# A nanobody interface on the chemotaxis protein CheW

The binder, a 124-residue nanobody, covers a surface of Bacteroidota CheW built mainly from β-strands, where aliphatic side chains lie among polar and charged ones. All structures and effects described here come from computation, not from experiment.

Target sequence: MEKLNSYLTFKLGNETFAANVTHVLHILGVPEITKMPNSPDYVLGVMNLRGQVLPVIDPHPRFKIKPQETTKNTCIVVLEITINDEKFQIGSLMDSVQEVIEVDKANILPPPELGTEYNSKYIEGVIQKGEKFILILNITQVFSELSSDIK

Starting binder sequence: DVQLVESGGGLVQPGGSLRLSCAYSGSFDIIAYMDWYRQAPGKERELVAGISILRFINADSTNYADSVKGRFTISRDSAKNTVYLQMNSLKPEDTAVYYCNADVFRDGQPYNYWGQGTQVTVSS

Backbone model:
Amino acid sequence: MEKLNSYLTFKLGNETFAANVTHVLHILGVPEITKMPNSPDYVLGVMNLRGQVLPVIDPHPRFKIKPQETTKNTCIVVLEITINDEKFQIGSLMDSVQEVIEVDKANILPPPELGTEYNSKYIEGVIQKGEKFILILNITQVFSELSSDIK
Amino acid sequence: DVQLVESGGGLVQPGGSLRLSCAYSGSFDIIAYMDWYRQAPGKERELVAGISILRFINADSTNYADSVKGRFTISRDSAKNTVYLQMNSLKPEDTAVYYCNADVFRDGQPYNYWGQGTQVTVSS
């Protein structure tokens, strides 16, 4: 059986998010990032990953979360997304990576309408783990507007 | 700590094949990615192949240097905690020490580990 219900959990500020591991190519410590002129503020620059150059994105503003100072836990999650049948790799800056969890799809709750401070189109579901809630990102939706601007 | 142990190197004639193994063990929360690198005498280490351990979908989880595409195949056996490098159509230029590398997370922190290497020699 494929592990299509496995999620990587990570932090942006005090909020816990998750991404389906099918989108996660790599997780690494923060490398040298080369700033790009004339790029949007949420684009931190580019990085070299095994000889390939890919953009590094700061997702904090998309979720109205104050950017955090870099710590020893700060990392880059390399994501693969498909937009218009084309695959793109991006580095996404996370305050920390926590764990991989297995989730039964039947236990995924719909995104809450009340109490959220960000566009619900970026959240595809909620996982309750104990007394905590984990927000599952719609990875394609979160980054689709970036691809639209780049084209 | 994570330990990486390479094996399977040796002497082989041009056109021959070898399969390298990298067994991983130890204390970790996540192994995200594993690579094979090689280093010929007097040269810098260079990437050969890589595989995403997190992603369980087919061949799209792998990456290869141009110099080995079509000849080398990286794969894994999760039950044995092992990553393999199948090397076919070997050339003298493939002579090097081959190293396994892993990107690992433990206690919320990223770590990178190297194996000790295994010698591959391609010669008549």

Numbering is sequential along each chain and follows no antibody scheme. Every substitution is in the binder, and each mutant is made from, and compared with, the best design so far.

## The three CDR loops

By the model's reckoning, the mutant combining Ile30Phe, Ser52Gly, Leu54Pro and Pro110Ala is a weaker binder than the starting design. It has no reliable docked position. Originally, Ile30 in CDR1 rests against target Glu99 and Val100, Ser52 and Leu54 in CDR2 meet target Val24, Leu25 and Ile27, and Pro110 in CDR3 touches target Gly29. With all three loops altered, no single substitution can be blamed.

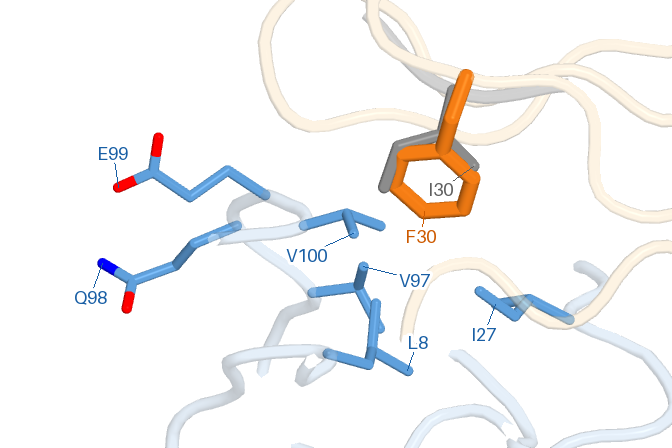
Ile30Phe, overlaid on the earlier pose near target Glu99 and Val100, with the old side chain gray, the new one orange and target residues blue. These views use one predicted model apiece and draw its polar contacts as dashes; only those that persist from model to model count as bonds in the text.

Predicted binding by the Pro110Trp mutant trails that of the starting design. The contact with target Gly29 gives way to an uncertain placement of the whole binder. A large indole may not fit here, and the loop may also miss proline's backbone restraint.

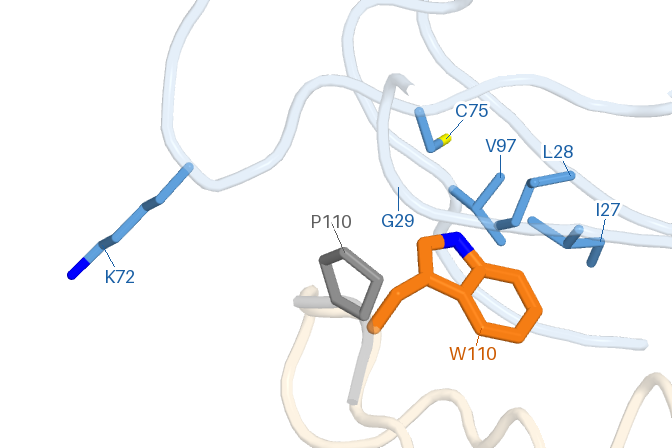
Pro110Trp, overlaid on the earlier pose near target Leu28 and Gly29.

For Ser52Thr, Leu54Phe, Arg55Lys and Phe105Arg together, computed binding is lower. The model cannot settle on a complex. Phe105 in CDR3 originally lies against target Ile27, Leu28, Cys75 and Val97, a nonpolar patch that probably suits arginine poorly, although the three CDR2 changes could also be responsible.

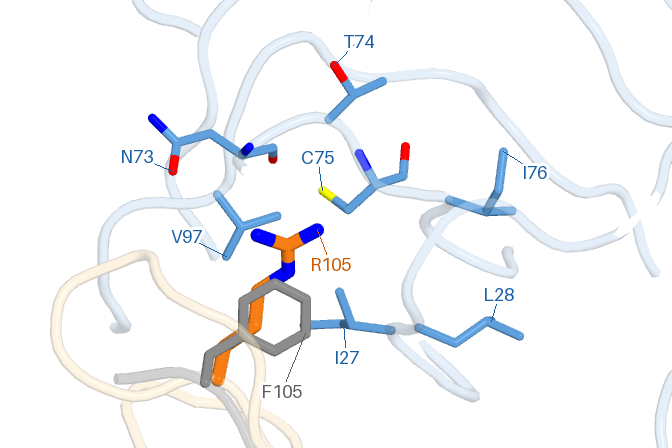
Phe105Arg, overlaid on the earlier pose near target Ile27, Leu28, Cys75 and Val97.

When it comes to Tyr33Trp, Ser52Glu, Leu54Ser and Phe56Arg, predicted binding gets worse. No dependable pose emerges. In the starting design, Tyr33 in CDR1 meets target His26 and Arg50, while Phe56 only grazes target Lys3. Adding two charges to CDR2 while removing its leucine plausibly disturbs nonpolar contacts, but the effects cannot be separated.

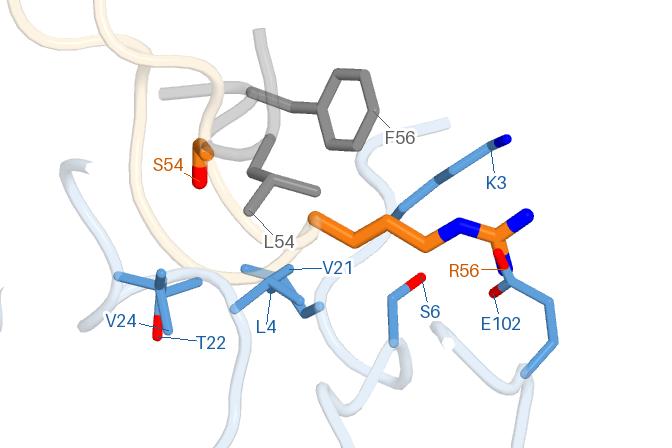
Phe56Arg and Leu54Ser, overlaid on the earlier pose near target Lys3, Val21 and Val24.

The model places Ile30Asn below the starting design. Isoleucine covers target Glu99 and Val100, whereas asparagine leaves the docking unresolved. The two are similar in size, which suggests that this site prefers a hydrocarbon to an amide.

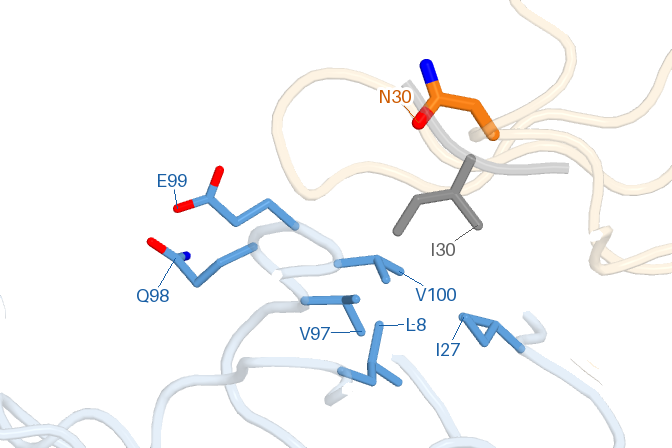
Ile30Asn beside target Glu99 and Val100.

## CDR2 beside target Thr22 and Leu25

The Ser52Val mutant is predicted to be a weaker binder than the starting design. Serine touches target Leu25 and hydrogen-bonds to its backbone; with valine, no credible complex forms. Valine lacks the hydroxyl and adds a branch, and crowding this close to the target backbone is a likely cause.

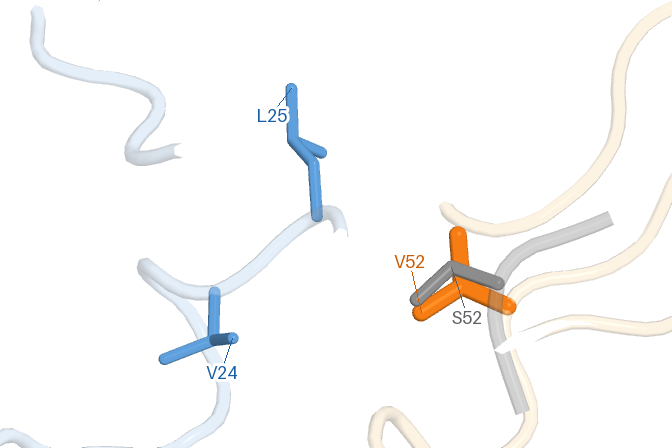
Ser52Val beside target Val24 and Leu25.

Modelled binding by the Arg55Asn mutant surpasses that of the starting design, and the substitution is carried forward. Asparagine keeps arginine's hydrogen bond to the backbone of target Thr22 and its contacts with Thr22 and Leu25. It gives up a salt bridge to target Glu80 but removes a positive charge near target Lys87.

Nearby, binder Asn58 gains a hydrogen bond to target Glu80, binder Asp60 comes close to that same acid, and binder Leu54 loses target Val24. Relieved repulsion and the new hydrogen bond may outweigh these costs.

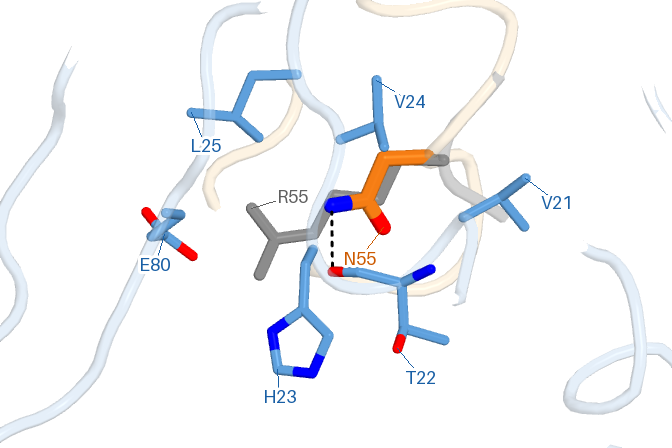
Arg55Asn beside target Thr22, Leu25 and Glu80.

For Asn55Gln, predicted binding is much lower than for the best design so far. The binder loses its defined position, including the hydrogen bond to target Thr22. Glutamine's extra methylene may misplace the amide. Length alone is not the explanation, since the longer arginine makes that bond.

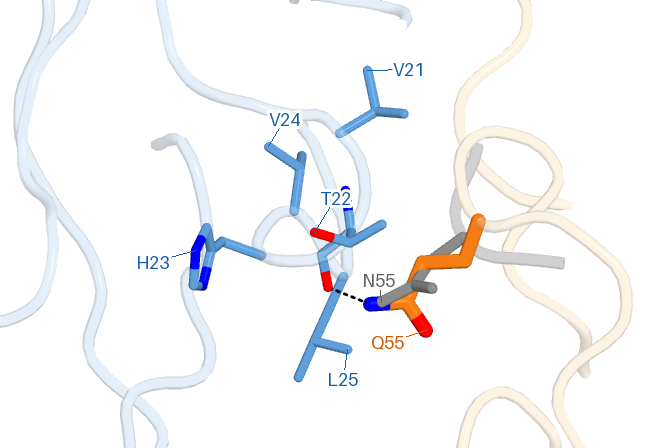
Asn55Gln beside target Thr22 and Leu25.

With Tyr33Phe, Leu54Ser, Asn55Gln and Asp103Arg, computed binding gets far worse. The pose is again undetermined. Asp103 in CDR3 had hydrogen-bonded to target His26 and paired with target Arg50, so arginine would set like charges together. However, Asn55Gln alone already causes a large predicted loss.

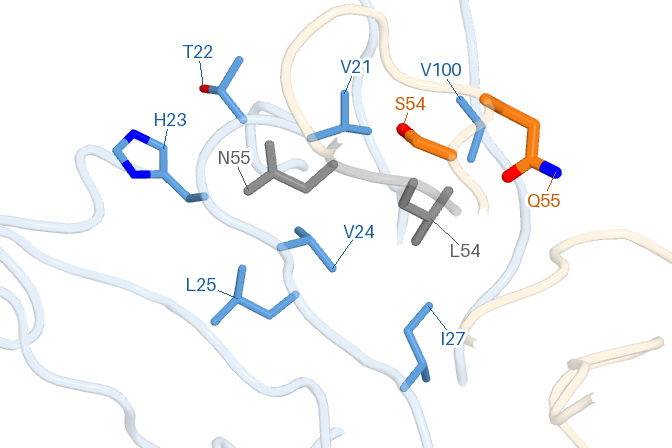
Asn55Gln and Leu54Ser, overlaid on the earlier pose near target Thr22, Leu25 and Ile27.

## CDR3 and the surface around target Val97

The model puts Gly108Tyr about level with the best design so far, and it is not retained. Glycine only brushes target Asn73 and Val97, while tyrosine leans on target Gln98. This CDR3 position appears to have room for a ring, but the added contact brings no evident benefit.

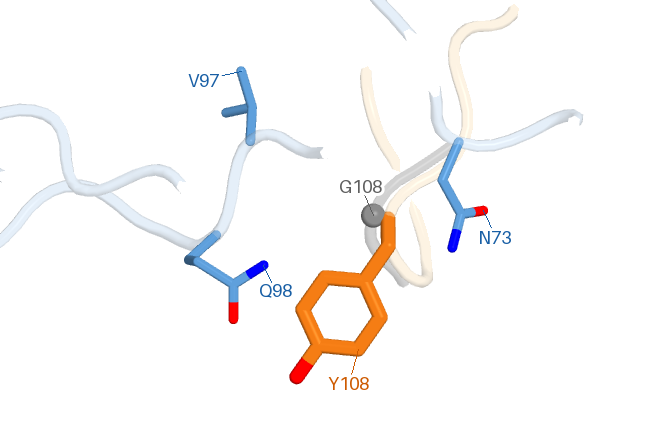
Gly108Tyr beside target Asn73, Val97 and Gln98.

By the model's reckoning, Phe105Leu makes a much stronger binder than the best design so far, and it is carried forward. Of phenylalanine's four target partners, Ile27, Leu28, Cys75 and Val97, leucine keeps only Val97. Binder Pro110, however, now reaches target Leu28 and Cys75. The smaller side chain probably lets the loop settle more closely, with two residues sharing the nonpolar patch.

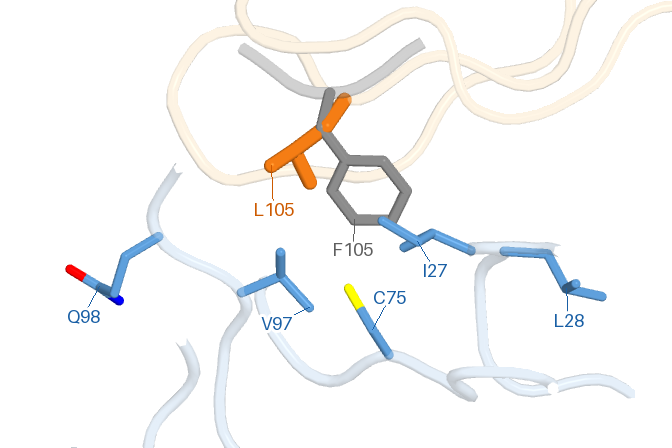
Phe105Leu beside target Ile27, Leu28, Cys75 and Val97.

Predicted binding by the mutant carrying Ile30Trp, Tyr33Trp, Ile57Glu and Pro110Val falls far behind that of the best design so far. The model finds no convincing arrangement. Ile57 in CDR2 had no persistent contact, but the other three positions all touched the target. Two bulky indoles in CDR1 and the loss of proline against target Leu28, Gly29 and Cys75 are each possible causes.

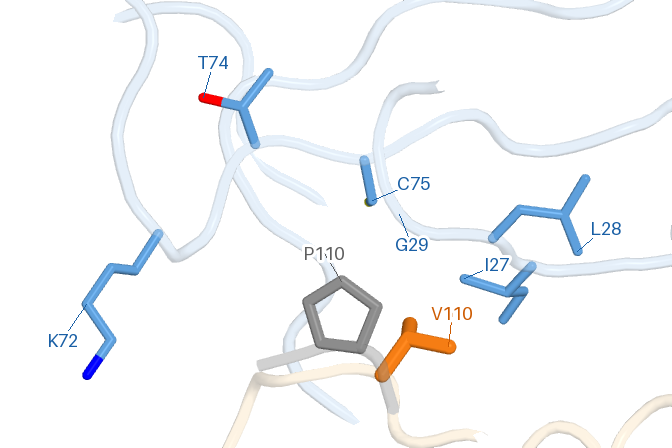
Pro110Val beside target Leu28, Gly29 and Cys75.

## CDR1 and CDR2 along target Val21 to His26

For Tyr33Ser, Ser52Ala, Phe56Pro and Asp107Ser together, predicted binding is higher, and all four are carried forward. Ser33 hydrogen-bonds to target His26, where tyrosine had lain against His26 and Arg50. Ala52 still touches target Leu25 without serine's hydrogen bond, so that bond is dispensable in this setting. Pro56 lightly contacts target Val21, and position 107 in CDR3 has no lasting contact before or after.

Neighbouring contacts also change. Binder Ala32 gains target His26, framework Tyr37 replaces binder Asp35 against target Arg50, binder Leu54 trades target Ile27 for Val21, and binder Asn55 leaves target Leu25. Smaller side chains may allow a closer fit, but no one substitution can take the credit.

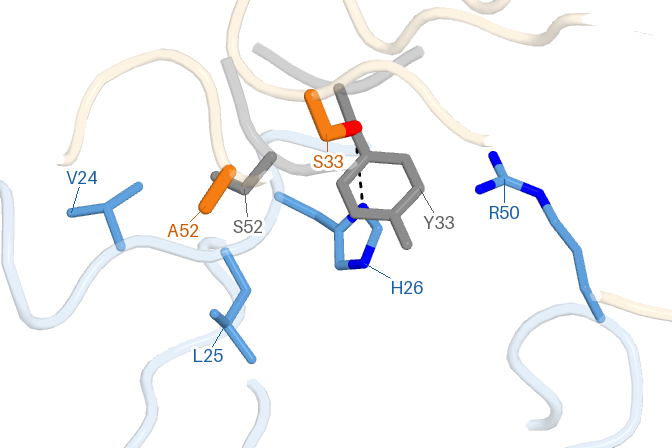
Tyr33Ser and Ser52Ala beside target Leu25, His26 and Arg50.

When it comes to Ser33Val, Leu54Phe, Asn55Arg and Asp103Asn, modelled binding gets much worse. No trustworthy pose remains. Valine cannot reproduce the hydrogen bond from Ser33 to target His26, asparagine lacks the charge that pairs Asp103 with target Arg50, and both CDR2 side chains grow. Any of these could contribute.

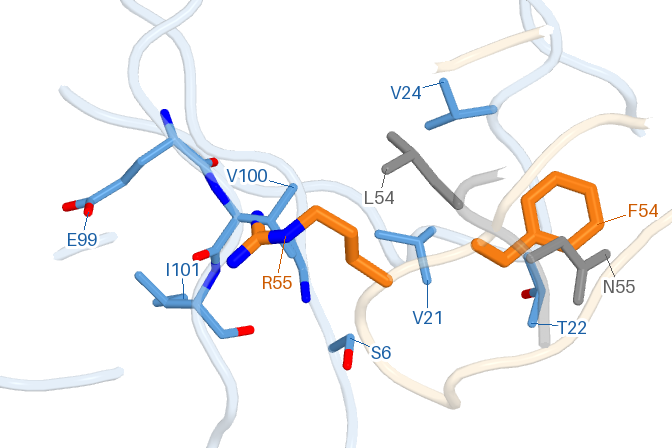
Leu54Phe and Asn55Arg, overlaid on the earlier pose near target Val21, Thr22, Val24 and Val100.

The model ranks Leu54Phe alone far below the best design so far. Leucine nestles among target Val21, Val24 and Val100, while phenylalanine leaves the binder without a clear placement. Both are hydrophobic, so the valine cluster appears to select for shape and size.

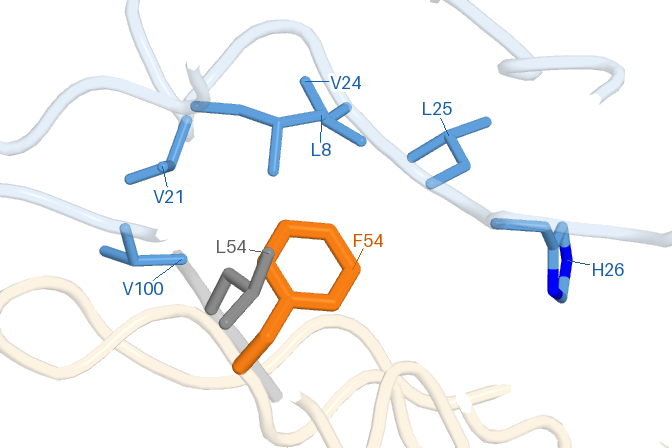
Leu54Phe beside target Val21, Val24 and Val100.

## Contacts around target His26, Leu28 and Arg50

The Pro110Val mutant is predicted to be a much weaker binder than the best design so far. Proline contacts target Leu28, Gly29 and Cys75; valine meets Ile27 and Leu28 in a shifted pose. Binder Asn55 loses its hydrogen bond to target Thr22, and binder Asp103 loses target Leu28. Proline's ring therefore seems to help align the whole interface.

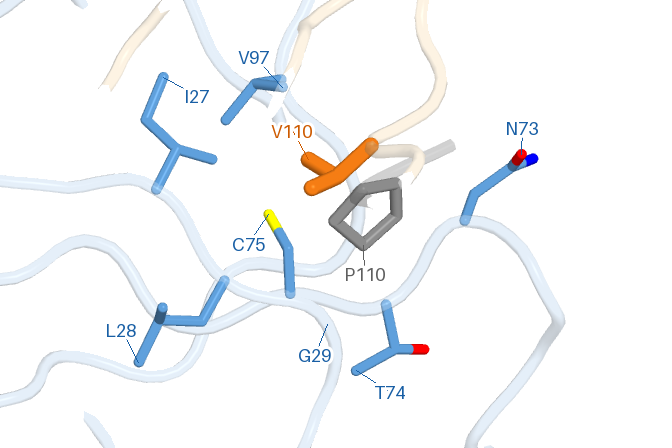
Pro110Val beside target Ile27, Leu28, Gly29 and Cys75.

Computed binding by the mutant with Ser33Thr, Asp35Asn, Asn101Tyr and Asp103Gly trails far behind that of the best design so far. Its docking is uncertain. Asp35 and Asn101 had only glancing contact with target Arg50, whereas Ser33 and Asp103 both hydrogen-bonded to target His26. Removing two acids near the arginine is a plausible cause, though not an isolated one.

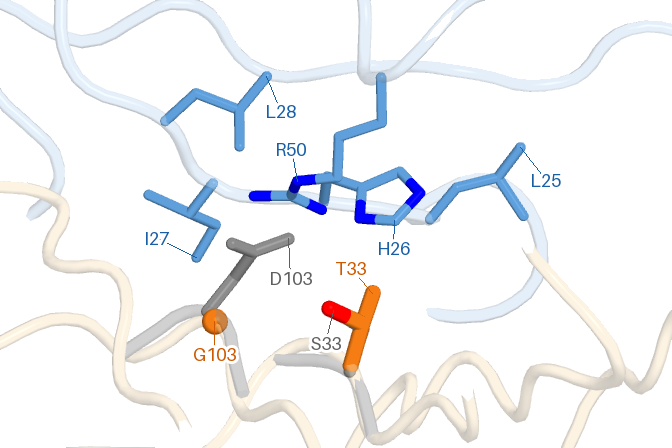
Asp103Gly and Ser33Thr, overlaid on the earlier pose near target His26 and Arg50.

For Asp103Leu, predicted binding is far lower. Aspartate touches target Leu28, hydrogen-bonds to His26 and forms a salt bridge with Arg50. Leucine, though similar in shape, can make neither polar interaction, and no well-defined complex results. The carboxylate probably matters most, consistent with the losses in every mutant that replaces it.

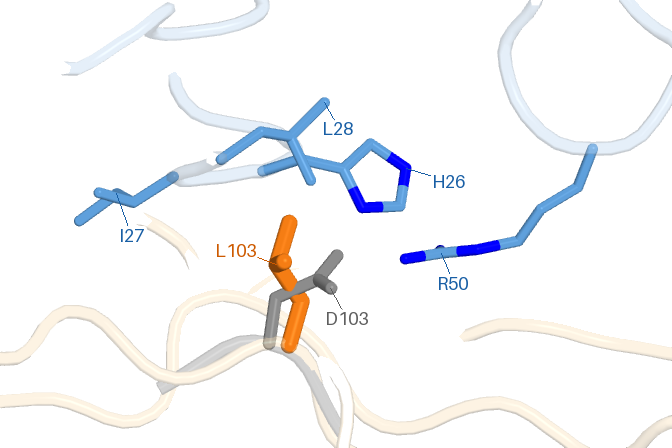
Asp103Leu, overlaid on the earlier pose near target His26, Leu28 and Arg50.

## The interface as a whole

The best design overall carries Tyr33Ser, Ser52Ala, Arg55Asn, Phe56Pro, Phe105Leu and Asp107Ser. It is predicted to bind far better than the starting design, and its interface is modelled with confidence.

Final binder sequence: DVQLVESGGGLVQPGGSLRLSCAYSGSFDIIASMDWYRQAPGKERELVAGIAILNPINADSTNYADSVKGRFTISRDSAKNTVYLQMNSLKPEDTAVYYCNADVLRSGQPYNYWGQGTQVTVSS

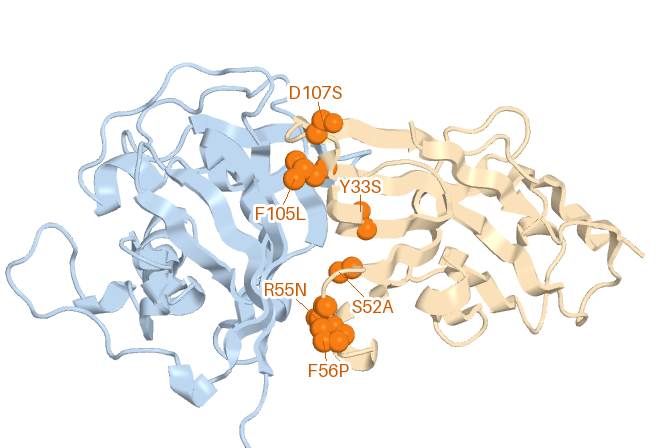
The final complex, with the target pale blue, the binder pale orange and side chains that differ from the start as orange spheres.

The predictions favor a polar centre flanked by compact nonpolar side chains. At the centre, binder Asp103 supplies an acid for target His26 and Arg50, supported by Ser33 and Tyr37. In CDR2, Asn55 bonds to the backbone of target Thr22, Leu54 fits the target's valine cluster, and a small residue at 52 lies against target Leu25. Ile30 covers target Val100, while Leu105 and Pro110 share target Val97, Leu28 and Cys75. Support for Ser33 and Ala52 comes only from a combined mutant.

The predictions disfavor asparagine at binder position 30, valine at 52, glutamine at 55, aromatic rings at 54 and 105, and loss of Asp103 or Pro110. On this surface, they favor side chains that fit closely over larger ones that merely touch more of the target.